# Side-chain recognition in a minibinder against trypanosome eS12

The target was small ribosomal subunit protein eS12 from Trypanosoma brucei brucei.

Target sequence: AEETSLVADKVPEPAVIDAVADAMPDSLEDALRIVLMKARETNGLICGLSEVTRALDRRTAHLCVLADDCEDEEYKKLVTALAKQNNIDLVSMDEREKLAQWAGLTRMAADGSVRKTLKCSCLAVRDFGERTKALDYLLSQLQ

Starting minibinder sequence: QNFIYTGNPEDYAEAAREIVEERKPDETPDQAYMKMYRAAKGFYKKNKSKKKLDRLFEITEFYLKKIYPDPEEAEDTARIQRAVLIQ

Modelled complex:
Amino acid sequence: AEETSLVADKVPEPAVIDAVADAMPDSLEDALRIVLMKARETNGLICGLSEVTRALDRRTAHLCVLADDCEDEEYKKLVTALAKQNNIDLVSMDEREKLAQWAGLTRMAADGSVRKTLKCSCLAVRDFGERTKALDYLLSQLQ
Amino acid sequence: QNFIYTGNPEDYAEAAREIVEERKPDETPDQAYMKMYRAAKGFYKKNKSKKKLDRLFEITEFYLKKIYPDPEEAEDTARIQRAVLIQ
Repeated sequence: AEETSLVADKVPEPAVIDAVADAMPDSLEDALRIVLMKARETNGLICGLSEVTRALDRRTAHLCVLADDCEDEEYKKLVTALAKQNNIDLVSMDEREKLAQWAGLTRMAADGSVRKTLKCSCLAVRDFGERTKALDYLLSQLQ
Repeated sequence: QNFIYTGNPEDYAEAAREIVEERKPDETPDQAYMKMYRAAKGFYKKNKSKKKLDRLFEITEFYLKKIYPDPEEAEDTARIQRAVLIQ
């Protein structure tokens, strides 16, 4: 992707593969979206309760993301407690569908509609991948 | 799931077996695990002896190995459950 363009241009369509110039994010949510997408590029995302809790317990995760719209309160309590116990930053997201999209857990049909979304109420990040302004911003807001 | 919680770990074993055997095709291993976690928590509250807790952990590990493809994942998950239930 071309980092280019002196970036006079606006963020292009998603087909430029989220190769959006390393711009300052507009919000915490925007920062999180970018961070997760970059981590995905290096296989730095861990999905699913058992794998996330293993990463939290081993402290190999640097960040945990939990969807607030998960209906299972015991699930959310378990993940939250384990992150806190291991001093791993926890960020809440409002919608697990949005989280799945950002983590690349959706499949798209040829007509652009969503074919399948793998359900995932929590994620952990073990490798942030490329350092970006979004990552710096996100981490600054968690401290 | 309609479990009657007792202090007998073998009653938890029956609950865990039911959770695994009645698992629907669309139920993920993590969802089955959460059912087991809730059951184990209920049975643990009825009797907090170390021996019975060890048995609950053993039963949990046994049944998680039937639903998680990686046995190390099942072992770790059971151990983490034990750690959380203690404190």

All structures and binding changes described here were computed, not measured.

1. E73K+V84M gave a far better predicted binder than the starting design and became the running best. On binder helix 4, E73 had hydrogen-bonded to target S50 but lay near the like-charged E51; lysine traded that bond for a salt bridge to E51. Binder M84 kept valine's contacts with target L78 and L82 and also reached A81. Either charge pairing or wider nonpolar contact could have accounted for the gain.

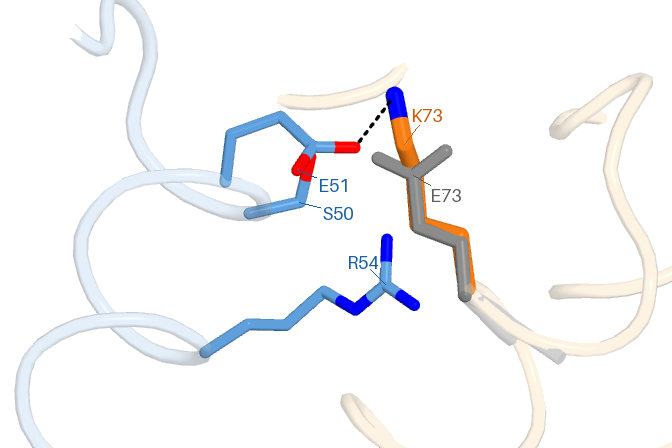
E73K beside target S50, E51 and R54, with the old side chain in gray, the new one in orange and target residues in blue. Dashes in these pictures mark polar contacts in a single prediction; the description keeps to bonds found in a majority of the models.

2. With Q31Y+M34F, predicted affinity was far lower, and the running best stood. On binder helix 2, Q31 had made no consistent contact, whereas M34 had nestled against target L49, E74 and Y75. The variant could not be placed reliably on the target, so a poor fit of the rigid ring at position 34 remained only a conjecture.

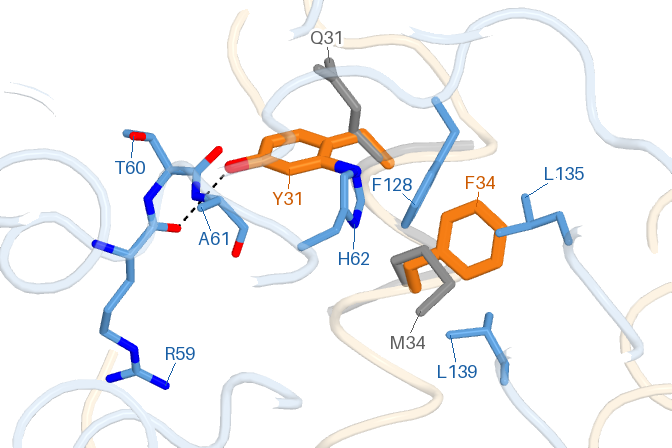
M34F and Q31Y, with the old binder superimposed on the new pose and target residues including R59, H62 and F128.

3. K73E+T77M was predicted to boost binding, and both mutations were carried forward. Binder T77 had only grazed target S50, while the longer methionine lay against both S50 and R54. The restored E73 regained its hydrogen bond to target S50 but gave up the salt bridge to E51. Better packing and the recovered bond plausibly outweighed the less favorable charge.

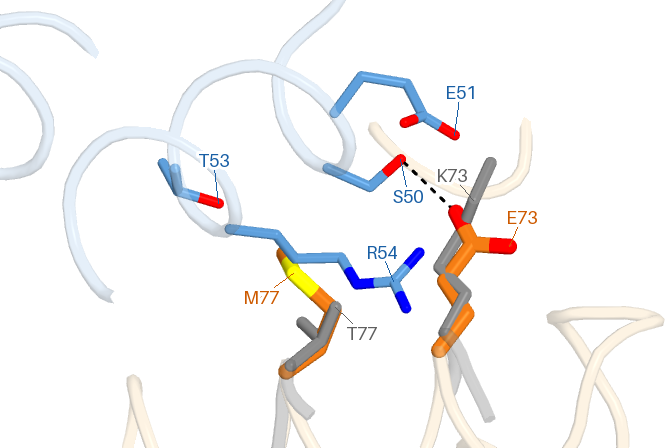
K73E and T77M with target S50, E51, T53 and R54.

4. R79K+R82K left predicted affinity about the same and was not kept. Binder R79 had formed a salt bridge with target D57 that lysine did not maintain, and position 82 had no lasting contact in either form. The bridge from binder E72 to target R58 also disappeared, suggesting that both ion pairs were dispensable here.

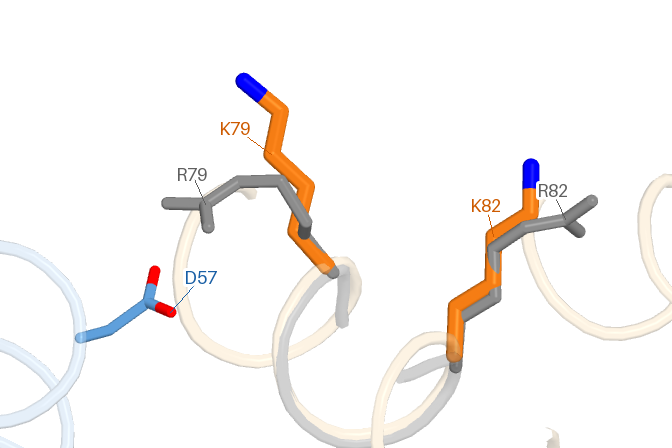
R79K and R82K with target D57.

5. M77Q+Q87H made a much poorer predicted binder and was set aside. Binder Q77 hydrogen-bonded to target T53 and the S50 backbone but lost methionine's packing against R54, while the terminal H87 made fuller contact with target Q85. Binder D30 also lost its hydrogen bonds to target S50. The new polar bonds apparently did not repay these losses, although neither mutation was tested alone.

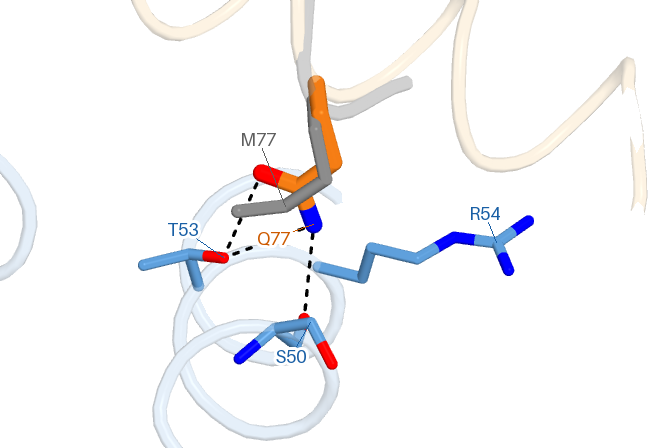
M77Q with target S50, T53 and R54.

6. Y37N+M84F had little effect on predicted binding, so the running best was retained. On binder helix 2, asparagine gave up most of tyrosine's contact with target L78. Binder F84 covered target K77, L78 and A81, where methionine had by now rested on L78 alone. A gain at one position may have offset a loss at the other, or both may have mattered little.

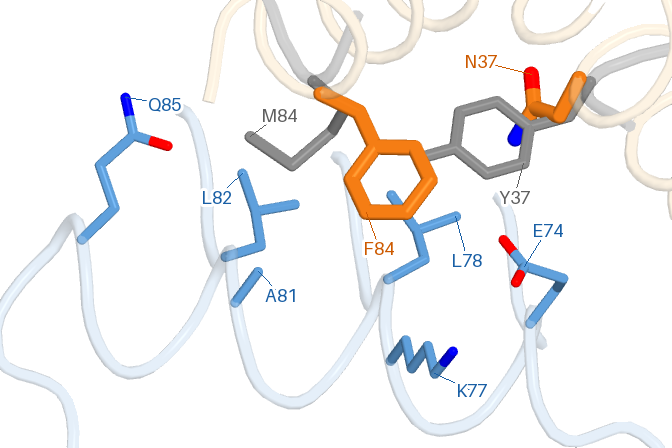
M84F and Y37N with target residues including K77, L78, A81 and L82.

7. Predicted affinity was slightly higher for R38K+P71E+M84V, which became the running best. Binder K38 preserved arginine's salt bridge to target D72 and its contact with E74, and position 71 remained without a regular partner. The restored V84 touched target L82 as well as L78. Binder I80 also reached L82, and A83 gained a backbone hydrogen bond to target Q85, so the smaller valine may have let helix 4 settle more snugly.

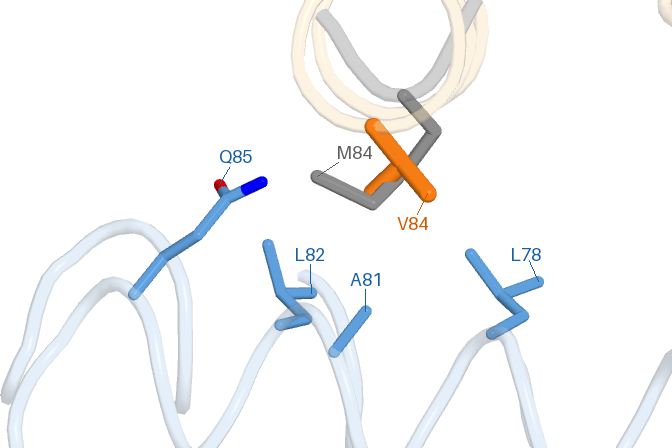
M84V with target L78, A81, L82 and Q85.

8. Y37F+A83K was predicted to bind about as well as the running best and did not replace it. Binder F37 lay against target L78 just as tyrosine had. K83 kept the backbone hydrogen bond to target Q85 and added a salt bridge to D57, while binder V84 lost touch with target L82. The extra ion pair brought no evident net benefit.

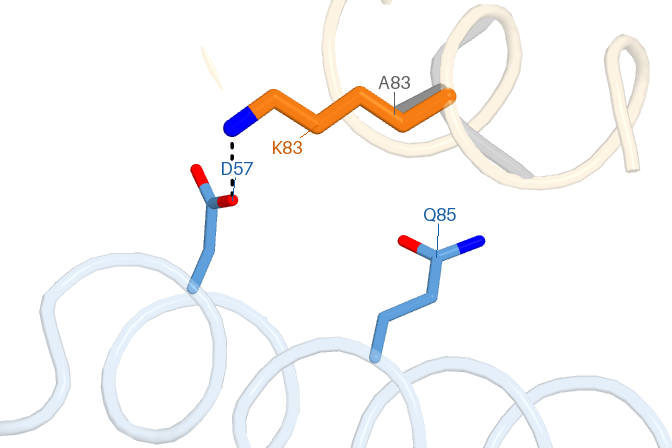
A83K with target D57 and Q85.

9. For Y37F+K46N, predicted affinity was essentially unchanged, and neither mutation was kept. The binder's ring at position 37 again met target L78, and position 46 on helix 2 had no steady partner as lysine or asparagine. Together with variant 8, this suggested that the tyrosine hydroxyl contributed little.

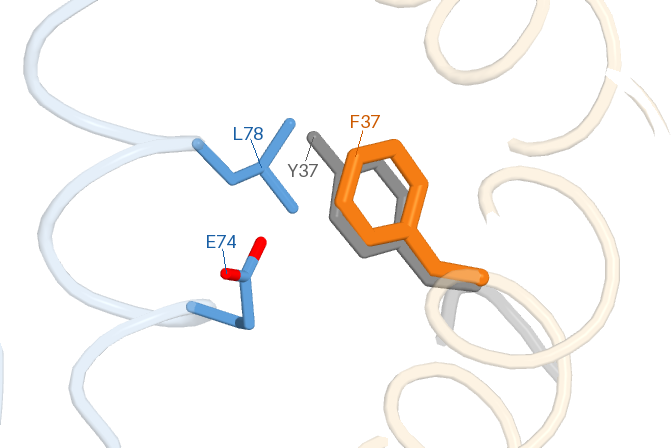
Y37F with target E74 and L78.

10. A16L+A32L+Y33F produced a comparable predicted binder, leaving the running best in place. The new leucines, on binder helices 1 and 2, engaged the target no more than the alanines had. Binder F33 rested on target L49, which tyrosine had only brushed, but M34 lost contact with target L78. Nonpolar packing seemed to have been redistributed rather than improved.

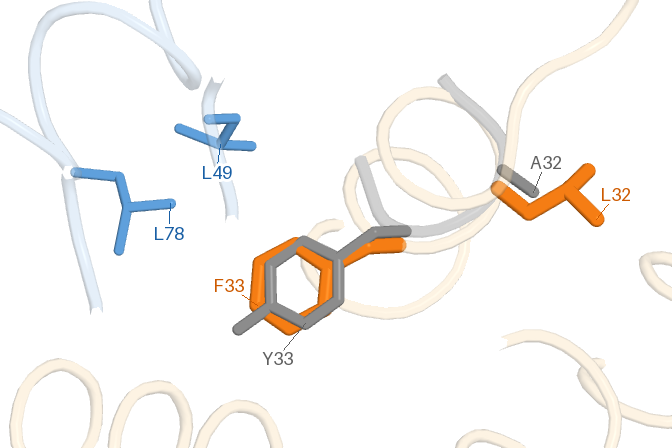
Y33F and A32L with target L49 and L78.

11. Y68H+M77Y was predicted to diminish binding sharply and was dropped. In a binder loop, histidine retained little of Y68's contact with target S50. Y77 still lay against target S50 and R54, but binder E73 lost its hydrogen bond to S50, and R79 its bridge to target D57. The bulky ring may have disturbed helix 4 where flexible methionine had fitted, though H68 could have shared the blame.

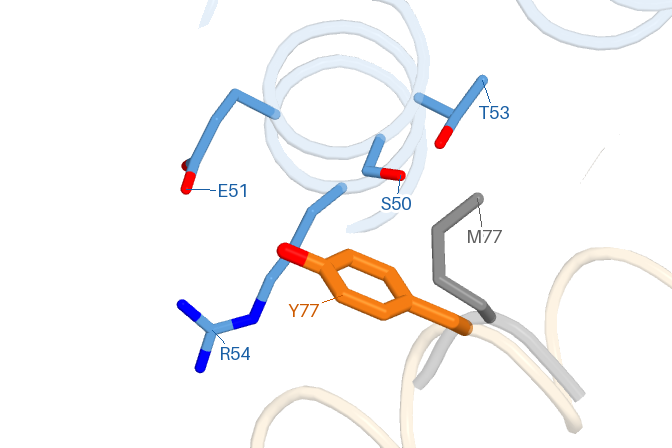
M77Y with target S50, E51, T53 and R54.

12. D76E+A83K was a poorer predicted binder and was not carried forward. Binder E76 kept aspartate's salt bridges to target R54 and R58, but its longer side chain brought negative charge near target D57. Binder K83 paired with D57, while R79's bridge to that residue and the backbone bond to target Q85 were lost. Since A83K had been tolerated in variant 8, the longer acid was the likelier cause.

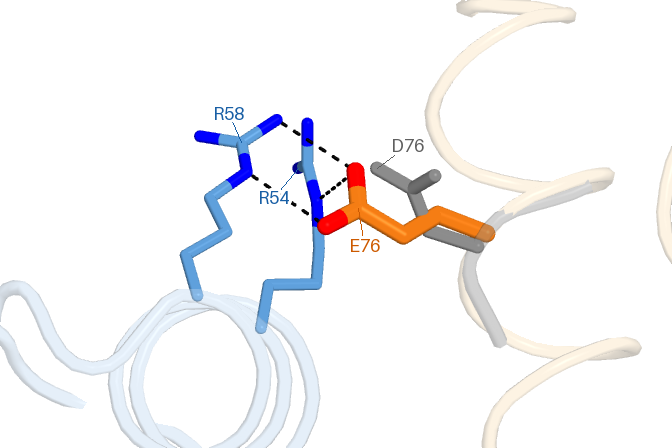
D76E with target R54 and R58.

13. K41R+D76Y had far lower predicted affinity, and the running best held. Binder K41 had paired with target E74, and D76 with both R54 and R58. No trustworthy arrangement of the new complex emerged, so its contacts could not be read. Arginine conserved the charge at position 41, which made the exchange of a small acid for a large neutral ring at 76 the more probable culprit.

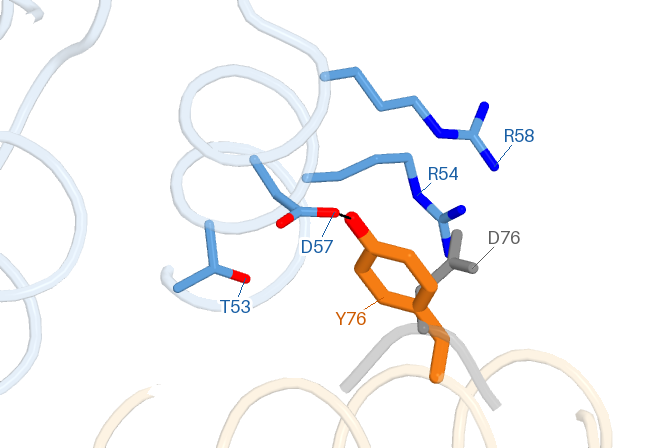
D76Y with target T53, R54, D57 and R58.

14. D30V+Y68L scarcely altered predicted binding and was not adopted. On binder helix 2, valine stayed against target L49 but could not reproduce aspartate's hydrogen bonds to the L49 and S50 backbone or the S50 side chain. Binder L68 also lost tyrosine's contact with S50. The contacts did not explain why these losses cost so little.

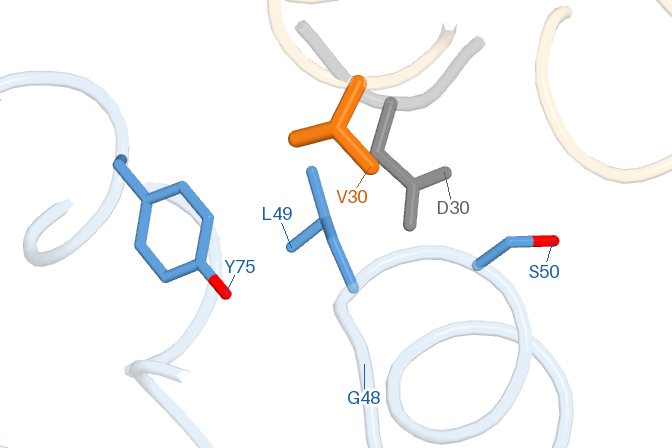
D30V with target G48, L49, S50 and Y75.

15. R79Y+A83H was predicted to diminish binding, and both mutations were discarded. Binder Y79 touched target D57 without arginine's salt bridge, and H83 only skimmed the target, losing the backbone hydrogen bond to Q85. Binder I80 and V84 both lost contact with target L82. Because variant 4 had shed the D57 bridge harmlessly, looser seating of this end of helix 4 seemed the better explanation.

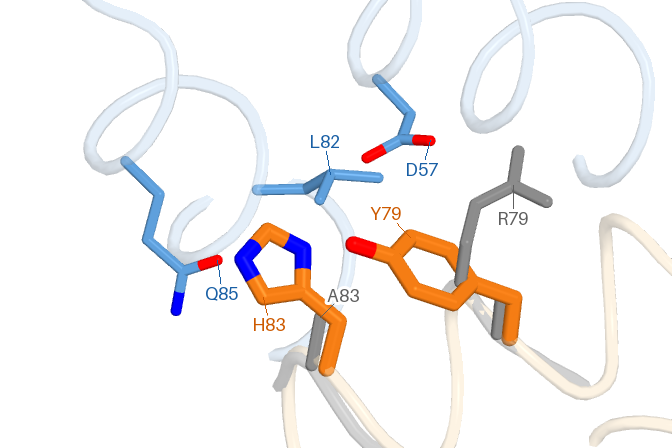
A83H and R79Y with target D57, L82 and Q85.

16. Y37N+E73Q+I80H yielded a far poorer predicted binder and was not kept. Binder N37 made only marginal contact with target L78, while Q73 removed a like-charge pairing and hydrogen-bonded to target S50 and E51. Binder I80 had fitted among target T53, R54, D57 and L82; histidine hydrogen-bonded to D57 but no longer lay against R54. Positions 37 and 73 had changed earlier without net harm, which pointed to I80H without isolating it.

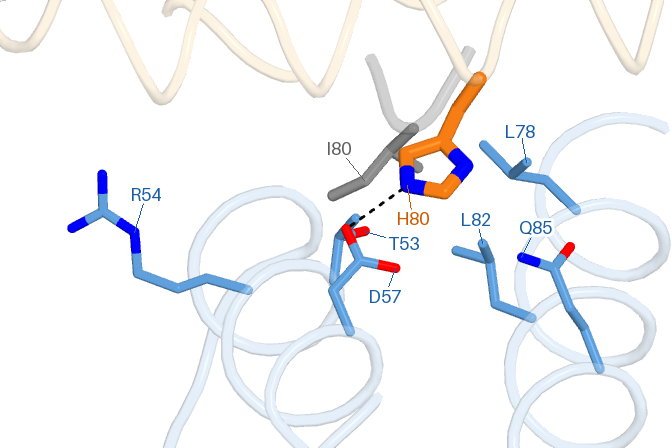
I80H with target residues including T53, R54, D57 and L82.

17. With K38R+A83K, predicted affinity stayed about level, as the running best remained in place. Binder R38 made the same salt bridge to target D72 and contact with E74 as lysine, and K83 again added a bridge to target D57. Either basic residue appeared adequate at position 38, hinting that R38K had contributed little to variant 7.

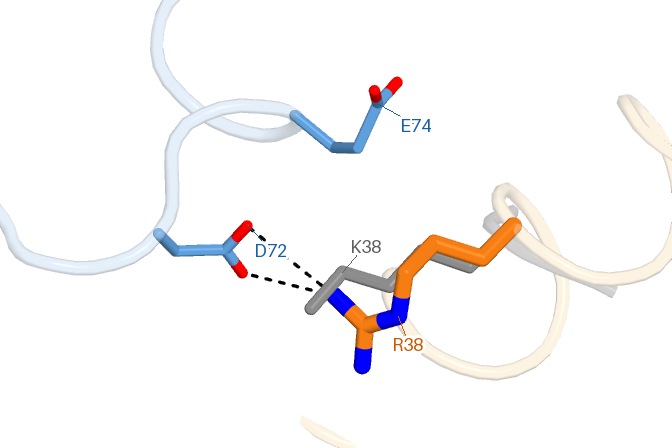
K38R with target D72 and E74.

18. Y33F+K46F+Q87N made no appreciable difference to predicted binding and was not retained. As in variant 10, binder F33 made fuller contact with target L49 while M34 lost target L78. Binder F46 found no consistent partner, and the shorter N87 met target Q85 as glutamine had, so the interface seemed largely preserved.

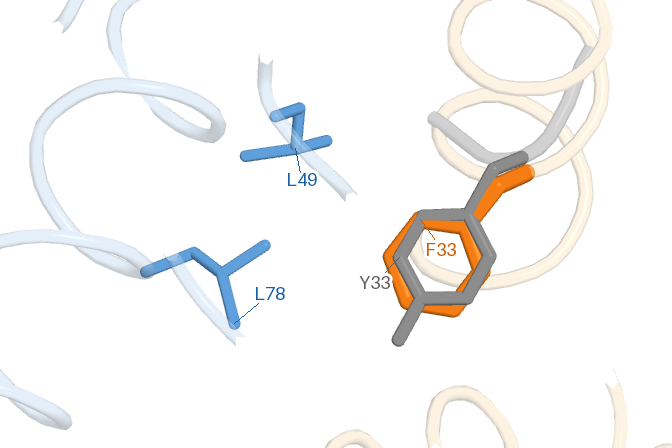
Y33F with target L49 and L78.

The best design overall was variant 7, a far better predicted binder than the start, with a confidently modelled interface. Because positions 73 and 84 had reverted, it differed from the start only by R38K+P71E+T77M. Of these, T77M alone added direct contacts and was the likeliest source of the gain.

Final sequence: QNFIYTGNPEDYAEAAREIVEERKPDETPDQAYMKMYKAAKGFYKKNKSKKKLDRLFEITEFYLKKIYPDEEEAEDMARIQRAVLIQ

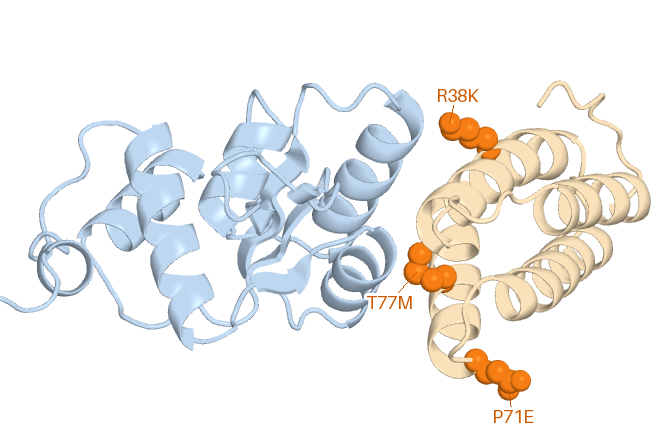
The whole final complex, with the target in pale blue, the binder in pale orange and side chains that differ from the start as orange spheres.

The predictions favored a binder that laid helix 4 along the target's S50 to R58 stretch, with three side chains gathered around target R54. These were a short acid at 76 to pair with R54 and R58, a flexible nonpolar methionine at 77 against S50 and R54, and an aliphatic isoleucine at 80 reaching to L82. Small residues at binder 83 and 84 sufficed beside target L78, L82 and Q85. On helix 2, the favored design kept M34 against target L49, Y75 and L78, with basic residues at 38 and 41 facing target D72 and E74.

The predictions disfavored variants carrying glutamate or tyrosine at binder position 76, glutamine or tyrosine at 77, histidine at 80, or paired aromatic substitutions at 31 and 34 or at 79 and 83, although every such assignment rested on combined mutations. An extra salt bridge to target D57 earned no net gain, and the hydrogen bonds of binder D30 appeared expendable. On this surface, modelled binding seemed to depend more on the size and fit of the central side chains than on added polar contacts.